Redesigning a small binder for a SocA-like antitoxin domain, one step at a time

The target is an antitoxin SocA-like Panacea domain-containing protein from the bacterium Flavipsychrobacter stenotrophus. The sequence modelled here may be only one domain of it.

Target sequence: MSLGYEVRKSIQLLLFVIQSLGGKVTPNMAFIIFYLADLRFLSIHGRLTFGNFYLAMKNGPVPFNILSLLMELNNQGEGNVAERLKNFFNVNIEGEIQNKVKYDPDYLSNEEVESLFMTIQAYKKMDINALKAKTRGLAWQQADTNSIISILKMAEEIKANDSIIQSVASKYQSEKAKAIVNEEKIKAAKLFAGE

The site combines several surfaces. Phe64, Leu67, Ser68 and Met71 line one helix, and Asn52 and Phe53 sit in a nearby loop. A second loop runs from Asp144 to Ile149. Beyond it lies a helical stretch rich in lysine, including Lys171, Lys176, Lys178, Lys185 and Lys187, with the greasy residues Ala177, Ile180 and Val181 among them. Glu6, Glu72 and Glu184 add patches of negative charge.

The binder is an 89-residue minibinder with three helices. Helix 2 runs along the lysine-rich stretch and the second loop, helix 3 covers Phe64 and its neighbours, and helix 1 lies near the end of the target chain.

Starting binder: MSEEEVERVIEKLREFLDELVEAAREAARELSDEEDKEAVMYQILEEMSEAIKLAAKKVPFSDQAEFDIIYEYHRRVRNAFLEAAEEED

A model of the two together, with the target as the first chain:
Amino acid sequence: MSLGYEVRKSIQLLLFVIQSLGGKVTPNMAFIIFYLADLRFLSIHGRLTFGNFYLAMKNGPVPFNILSLLMELNNQGEGNVAERLKNFFNVNIEGEIQNKVKYDPDYLSNEEVESLFMTIQAYKKMDINALKAKTRGLAWQQADTNSIISILKMAEEIKANDSIIQSVASKYQSEKAKAIVNEEKIKAAKLFAGE
Amino acid sequence: MSEEEVERVIEKLREFLDELVEAAREAARELSDEEDKEAVMYQILEEMSEAIKLAAKKVPFSDQAEFDIIYEYHRRVRNAFLEAAEEED
Repeated sequence: MSLGYEVRKSIQLLLFVIQSLGGKVTPNMAFIIFYLADLRFLSIHGRLTFGNFYLAMKNGPVPFNILSLLMELNNQGEGNVAERLKNFFNVNIEGEIQNKVKYDPDYLSNEEVESLFMTIQAYKKMDINALKAKTRGLAWQQADTNSIISILKMAEEIKANDSIIQSVASKYQSEKAKAIVNEEKIKAAKLFAGE
Repeated sequence: MSEEEVERVIEKLREFLDELVEAAREAARELSDEEDKEAVMYQILEEMSEAIKLAAKKVPFSDQAEFDIIYEYHRRVRNAFLEAAEEED
């Protein structure tokens, strides 16, 4: 099975982070870097670009695309994706992810590289507990555990300008999107009402 | 709560989550505007999270079991939109 573009880009994003941190990274550090870099990108460009969406997990925000790569890499089955991922990454006994190849710059825009680079430079020498605290702001706190983190609340937390706030609100609270899923909300209410 | 009652709640949760995945597949095929697709994907993911939370209030999910359901269904929704985008290429 060939890898889709979004999976290939996620591989290159993780390779970039590993390479920039000296050849290895823990999963938690990778999650922190991507979240903080996406907060930076959101504050400047009005959208996320590194994670698909973020889950509010117990240890902090987790980008789903990177989580998915790590789940596939740890798959002991005969999956072709897992075998393909082992060409790019090794996981050592301590659970650190190591790159086997260099990232391909054709997958990252100048703006994406700038955001990741600036984030890594600002935080690579910071104590890990201080880094965790930076990811646990109001957007994470207001999300239920294991639920997705609101992009609007991320933009509000970083005090993005009014143009960005309005753009995010319009996009993710559209009446069109709500109408499309409204029938399913009624079914959910019925499903659990008899309990 | 009996094991039968727990299993029935989980089965109903999975039935609803399966319907949300199908809604995602239909939206991914029918919508042409990428902003509309992304908005629908986020709304569906929020609905899944709320359904899982409601079920977790009624049955004792282990942390791992709850995560497994979240991962499975969020992955399927994400893949519905990624696969549709690649067919257009």

Every structure and every outcome below comes from computation on modelled interfaces, and none has been tested at the bench. Each step changes the best design so far, the incumbent, and a new version replaces it only if it is predicted to be better.

The first step is D36S/I44P, both on helix 2. In the starting design, Asp36 forms a salt bridge with the target's Lys176, and Ile44 rests against Val181. The interface is predicted to score far worse than the incumbent's, so the starting design stays. Ser36 has no steady contact, while Pro44 still reaches Val181. Binder Glu38 also loses its salt bridge and hydrogen bond to Lys171 and Tyr172. Proline tends to disrupt helices, which may be part of the problem, alongside the lost charge at 36.

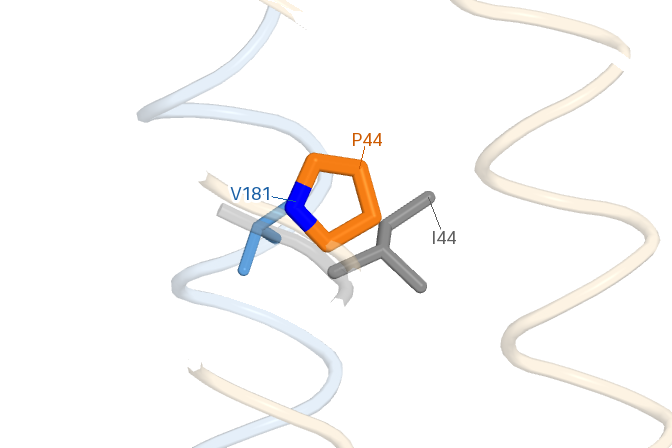
Close-up of I44P with the target's Val181; the old side chain is gray, the new one orange and the target blue. Only one of the repeated predictions is pictured each time, with dashes for its possible hydrogen bonds; a bond that most other predictions lack is treated as absent in the text.

Next comes E38Q/L45K/E46K, again on helix 2. Glu38 pairs with Lys171 and hydrogen-bonds to Tyr172, Leu45 sits against Phe53 and Ile148, and Glu46 also touches Ile148. Introducing these swaps is predicted to lower affinity for the target, and the incumbent stays. Gln38 keeps only a faint contact with Phe53. Lys45 gains a hydrogen bond to Asn52 but leaves Phe53, and Lys46 stays by Ile148. A likely reason is the loss of negative charge beside Lys171, though the three swaps can't be separated.

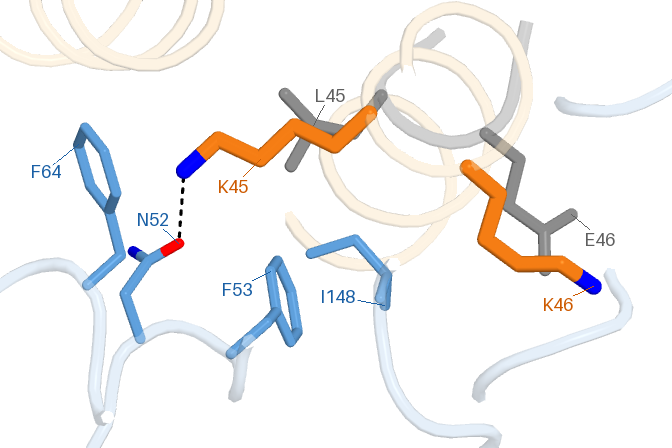
Close-up of L45K and E46K, with Asn52, Phe53, Phe64 and Ile148 of the target.

The third step moves to helix 1 with K12D/R14E. Lys12 touches the target's Leu191 and forms a salt bridge with Glu195, while Arg14 has no steady contact. The verdict is a binder predicted to be about equivalent, so nothing is carried forward. Asp12 still lies against Leu191 but gives up the salt bridge, and Glu14 touches nothing steadily. The pairing with Glu195 probably adds little to the modelled interface.

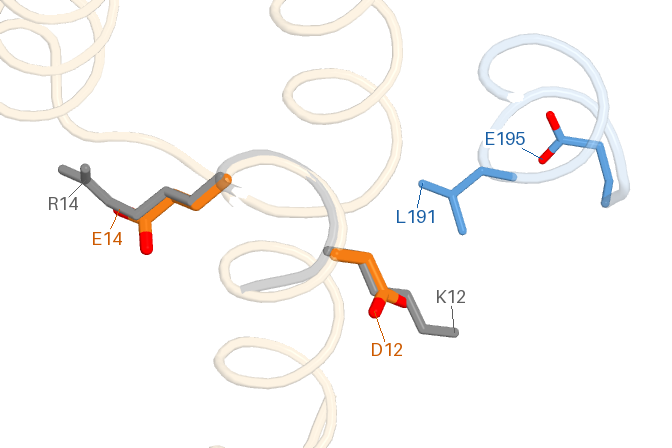
Close-up of K12D and R14E near the target's Leu191 and Glu195.

S49E/Y71S/R78I follows. Ser49, on helix 2, touches Ser147. On helix 3, Tyr71 covers Phe64, Leu67 and Met71 and hydrogen-bonds to Ser68, while Arg78 hydrogen-bonds to Asn52 and lies along Phe53, Phe64 and Asn65. This version is likely to score far worse than the incumbent, which remains in place. The model doesn't settle on a trustworthy arrangement, so no new contacts can be read. Losing the large aromatic ring at 71 is one plausible cause among three swaps.

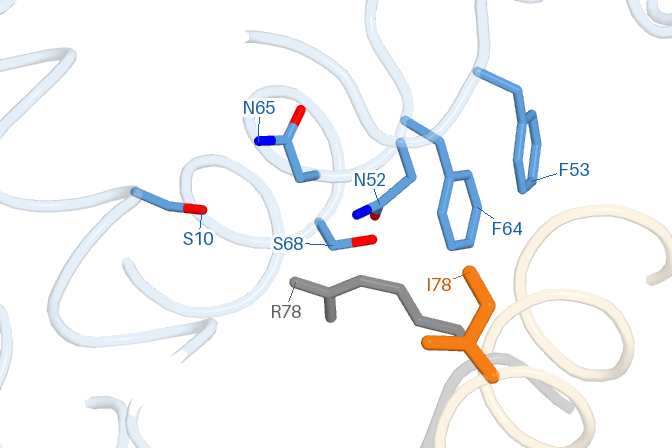
Close-up of R78I, with Ser10, Asn52, Phe53, Phe64, Asn65 and Ser68 of the target.

The next step is Y42W/F67Y/H74D. Tyr42, on helix 2, hydrogen-bonds to the backbone of Asn52 and touches Phe53, Ile148, Ile151 and Tyr172. On helix 3, Phe67 meets Met57, Leu67 and Met71, and His74 meets Phe53 and Phe64. Together the swaps are predicted to lower affinity greatly, and the incumbent stays. Again the modelled pose is too uncertain to interpret. An acidic side chain facing two phenylalanines at 74 may well be unfavourable, but the blame can't be assigned.

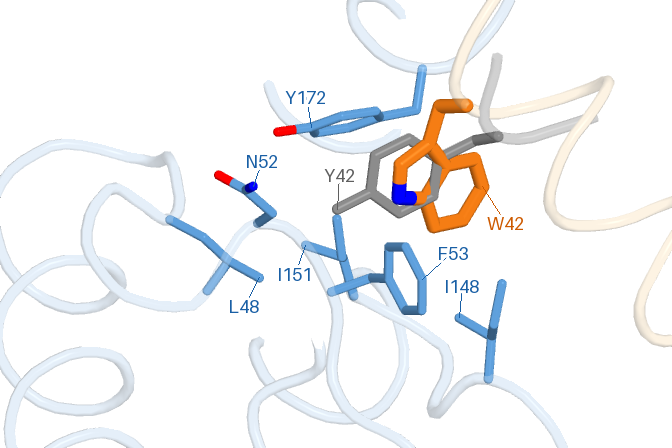
Close-up of Y42W, with Leu48, Asn52, Phe53, Ile148, Ile151 and Tyr172 of the target.

E35D/I70T pairs a helix 2 swap with one on helix 3. Glu35 lies against Lys171 without a salt bridge, and Ile70 touches Asn146. The verdict is a binder predicted to be improved, and both swaps are carried forward. Asp35 now forms a salt bridge with Lys171, while Thr70 only grazes Asn146. The new charge pairing is a reasonable explanation, although Thr70 arrived with it and its share is unknown.

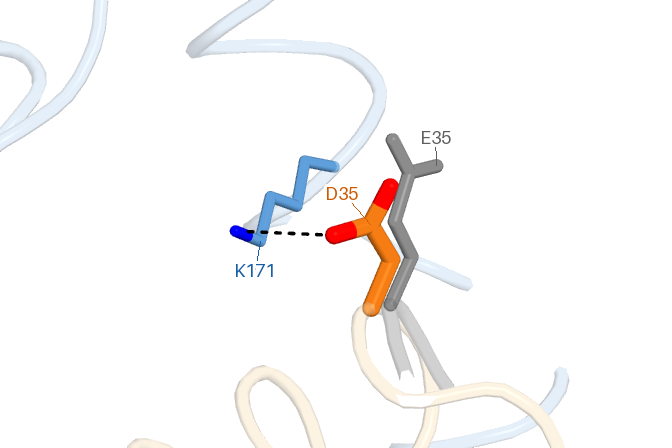
Close-up of E35D beside the target's Lys171.

From this new incumbent, K12D/D36E is tried. Lys12 now makes only slight contact with Phe192 and Glu195, and Asp36 pairs with Lys176. The interface is likely to score about the same as the incumbent's, so the swaps are dropped. Asp12 touches Leu191, and Glu36 keeps the salt bridge with Lys176. Both acids carry the same charge, which probably explains why either serves at 36.

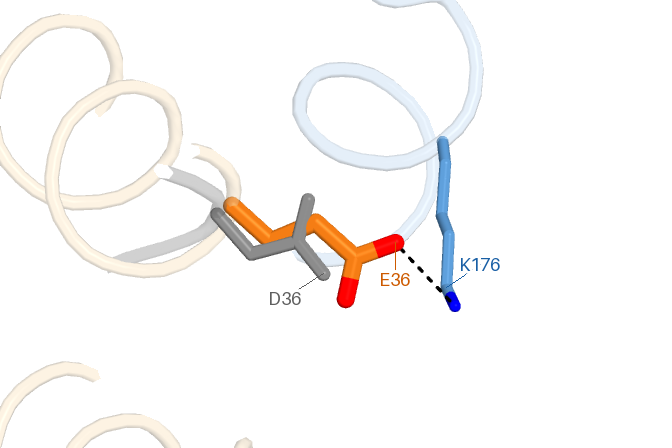
Close-up of D36E beside the target's Lys176.

D36E returns, this time with R75K on helix 3. Asp36 is still paired with Lys176, and Arg75 lies against Phe64. Introducing D36E/R75K is predicted to leave affinity about where it was, and the incumbent stays. Glu36 holds its salt bridge, and Lys75 keeps Phe64 while adding one to Glu72. Position 75 apparently accepts either positively charged side chain, and the extra pairing brings no visible gain.

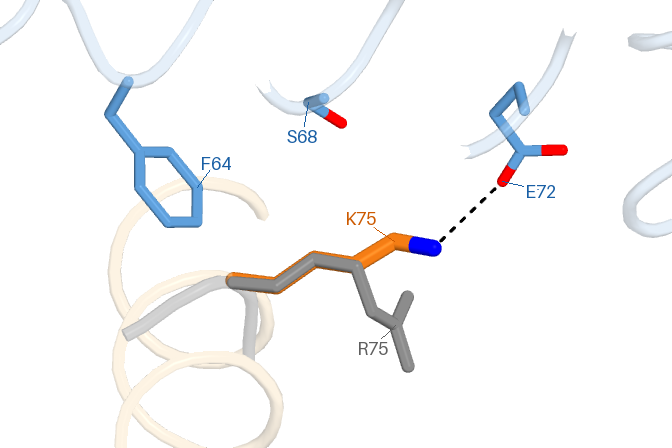
Close-up of R75K, with Phe64, Ser68 and Glu72 of the target.

Then comes E15V/Q43L/F67H, one swap on each helix. Glu15 touches Phe192, Gln43 touches Val181, and Phe67 covers Met57 and Leu67. The verdict is a binder predicted to be impaired, and it is set aside. Val15 has no steady contact. Leu43 spreads over Ala177, Lys178 and Val181, yet His67 leaves the greasy patch for Asn146. Swapping phenylalanine for a more polar ring is the likeliest cost.

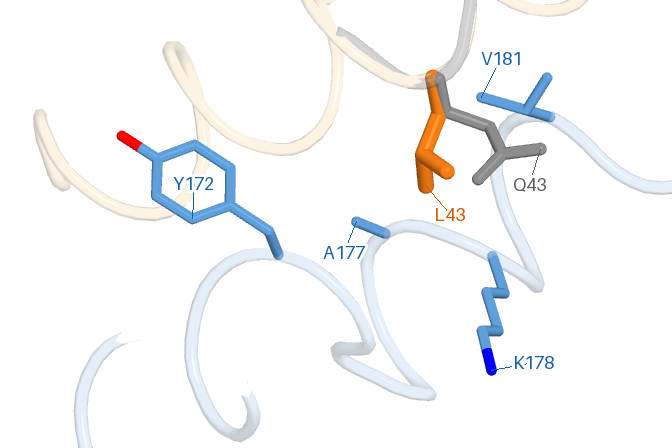
Close-up of Q43L, with Tyr172, Ala177, Lys178 and Val181 of the target.

F16V/E47Q tests helix 1 and helix 2 together. Phe16 touches Ala188 and Phe192, and Glu47 forms a salt bridge with Lys185 and also meets Val181. The result is expected to score about level with the incumbent, which is kept. Val16 rests on Ala188 and Leu191, and Gln47 still touches Lys185 without the salt bridge. Val16 remains greasy, which may be all this spot needs.

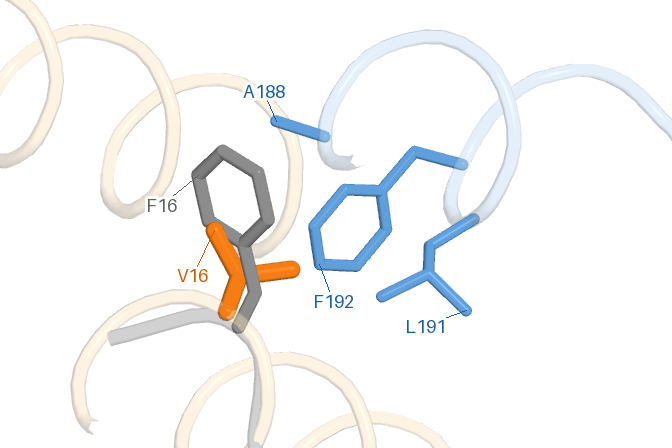
Close-up of F16V, with Ala188, Leu191 and Phe192 of the target.

L45Y/Y71N is next. Leu45 sits against Phe53 and Ile148, and Tyr71 still spans Phe64, Leu67, Ser68 and Met71, with its hydrogen bond to Ser68. These swaps are predicted to reduce affinity severely, and the incumbent stays. Tyr45 keeps both of its neighbours, but Asn71 retains only Met71. The small polar side chain probably can't replace the aromatic one, although the pair was tested together.

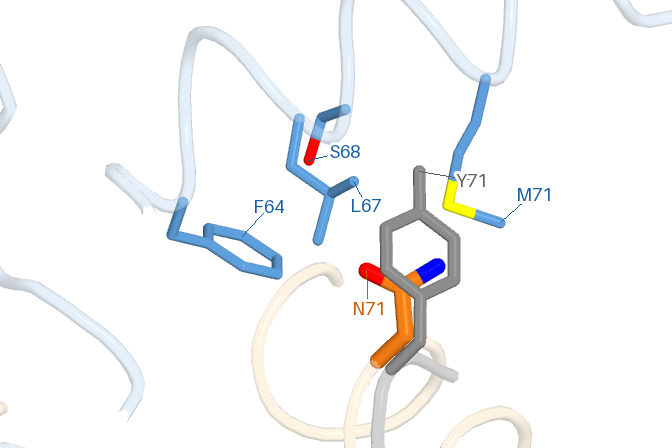
Close-up of Y71N, with Phe64, Leu67, Ser68 and Met71 of the target.

E15L/K53S follows. Glu15 touches Phe192, while Lys53, on helix 2, lies by Asp144 and hydrogen-bonds to the backbone of Thr145. The verdict is a binder predicted to be about equivalent, so neither swap is kept. Leu15 has only a glancing contact with Leu191, and Ser53 hydrogen-bonds to Asp144. A polar side chain seems sufficient at 53.

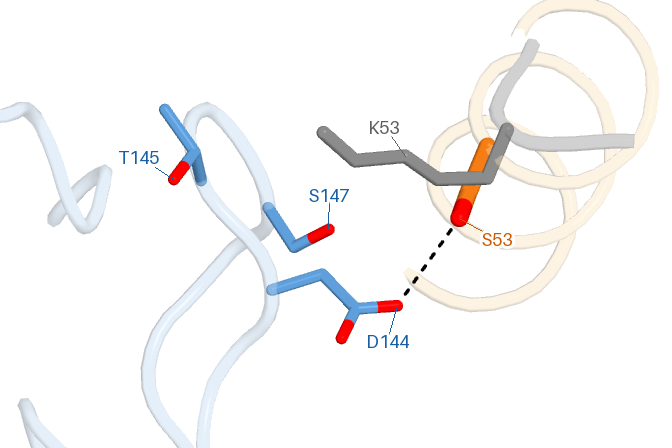
Close-up of K53S, with Asp144, Thr145 and Ser147 of the target.

F67Y/R78K changes two helix 3 positions. Phe67 covers Met57 and Leu67, and Arg78 hydrogen-bonds to Asn52 while touching Phe53, Phe64 and Asn65. The interface is likely to score far worse than the incumbent's, which stays. Tyr67 keeps only Met57. Lys78 holds the hydrogen bond to Asn52 and gains a salt bridge with Glu6, but it loses Phe53. The added hydroxyl at 67 may sit poorly in greasy surroundings, though Lys78 could share the blame.

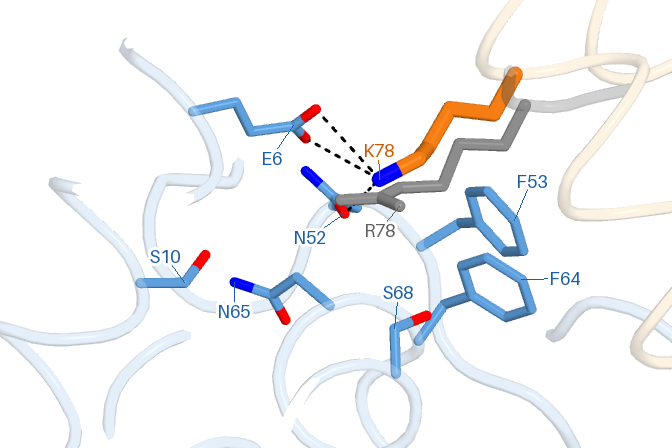
Close-up of R78K, with Glu6, Ser10, Asn52, Phe53, Phe64, Asn65 and Ser68 of the target.

Position 78 is changed again in E38D/Q43V/R78N. Glu38 pairs with Lys171 and hydrogen-bonds to Tyr172, Gln43 touches Val181, and Arg78 has the contacts just described. Introducing all three is predicted to raise affinity, and they become part of the new incumbent. Asp38 keeps every contact of Glu38, Val43 still meets Val181, and Asn78 retains Asn52, Phe53 and Phe64. A greasy side chain suits Val181, which may help, but the contacts don't show which swap matters most.

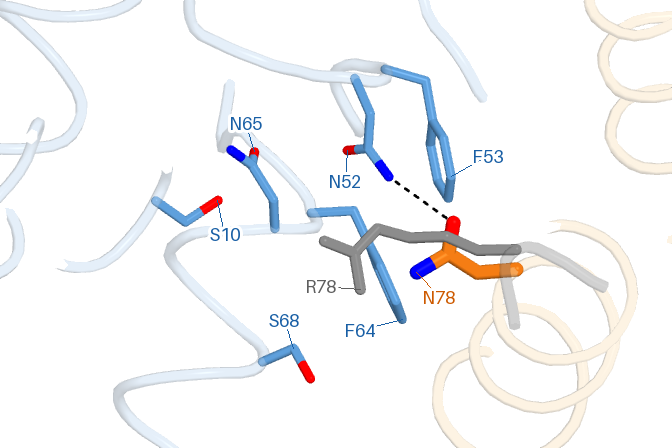
Close-up of R78N, with Ser10, Asn52, Phe53, Phe64, Asn65 and Ser68 of the target.

A27L/R75K starts from that design. Ala27, on helix 1, has no steady contact, while Arg75 touches Phe64 and now pairs with Glu72. The verdict is a binder predicted to be about equivalent, and the incumbent stays. Leu27 reaches Ile180, Val181 and Glu184, and Lys75 repeats both contacts of Arg75. The contacts don't explain why Leu27's extra reach brings no gain.

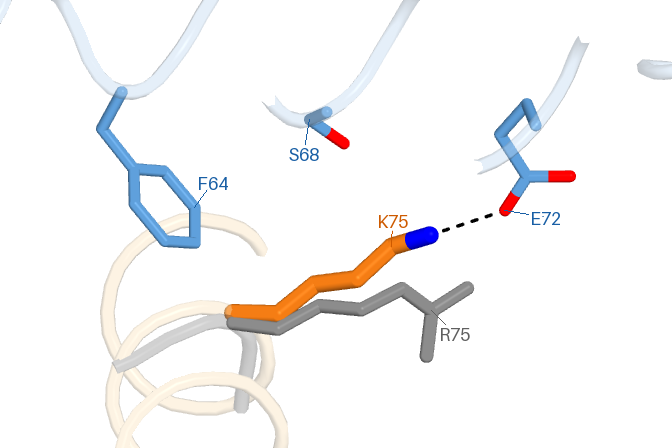
Close-up of R75K in the newer design, with Phe64, Ser68 and Glu72 of the target.

The next step is D35N/R75I. Asp35 forms its salt bridge with Lys171, and Arg75 touches Phe64 and pairs with Glu72. This version is likely to score far worse than the incumbent, so it is dropped. Asn35 still hydrogen-bonds to Lys171, and Ile75 still touches Phe64, but both salt bridges are gone. Losing charge at both places is the probable reason, with the shares unresolved.

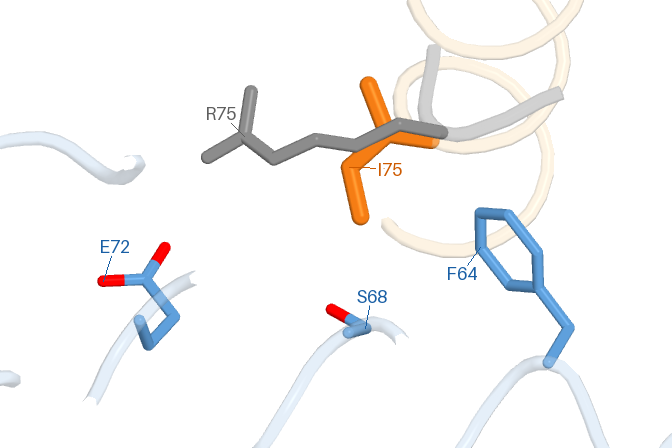
Close-up of R75I, with Phe64, Ser68 and Glu72 of the target.

The last step is D38E/L82Q. Asp38 pairs with Lys171 and hydrogen-bonds to Tyr172, and Leu82, on helix 3, touches Glu6. The swaps are predicted to leave affinity about unchanged, and the incumbent stands. Glu38 makes the same contacts as Asp38, and Gln82 still touches Glu6. Keeping the negative charge at 38 probably accounts for the even result there.

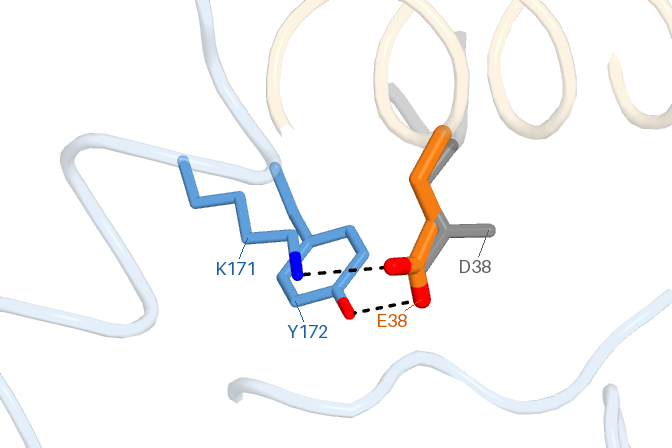
Close-up of D38E beside the target's Lys171 and Tyr172.

The overall best is therefore the design carrying E35D, E38D, Q43V, I70T and R78N, predicted to be far better than the starting binder.

Final binder: MSEEEVERVIEKLREFLDELVEAAREAARELSDEDDKDAVMYVILEEMSEAIKLAAKKVPFSDQAEFDITYEYHRRVNNAFLEAAEEED

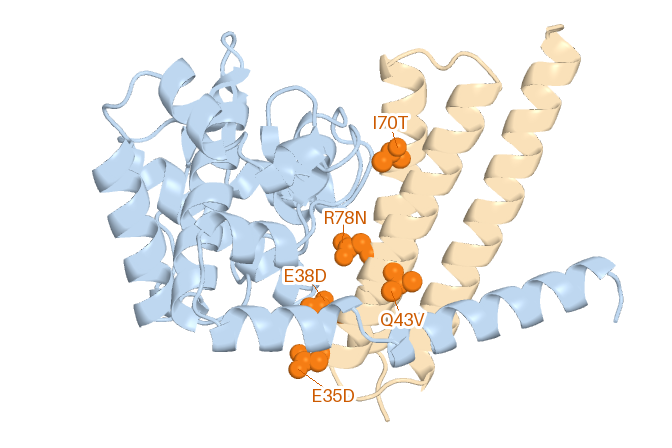
The whole final complex, with the target pale blue, the binder pale orange and the side chains that differ from the start shown as orange spheres.

What does this target want from a binder? On helix 2, the predictions favor acids at 35, 36 and 38, facing Lys171 and Lys176. Aspartate and glutamate do about equally well at 36 and 38, while the neutral replacements at all three positions appear only in losing combinations. Aspartate at 35 arrives with an improvement, shared with Thr70. Leu45 and Tyr42 are best left alone, since every change tried there comes with a loss. Valine at 43 belongs to a winning set, but leucine there sits in a losing one.

On helix 3, the predictions favor phenylalanine at 67 and tyrosine at 71, against the greasy patch around Leu67 and Met71. Position 75 accepts arginine or lysine, while isoleucine coincides with a large loss. At 78, asparagine is part of a gain, whereas lysine and isoleucine appear in large losses. The edges are more forgiving: 12, 16, 47, 53 and 82 each tolerate a change with little predicted effect. The things to avoid are removing negative charge facing the lysines, placing small or polar side chains against the greasy patch, and putting proline in the middle of helix 2. Most of these swaps were tested in company, so each lesson is a lead to follow rather than a settled rule.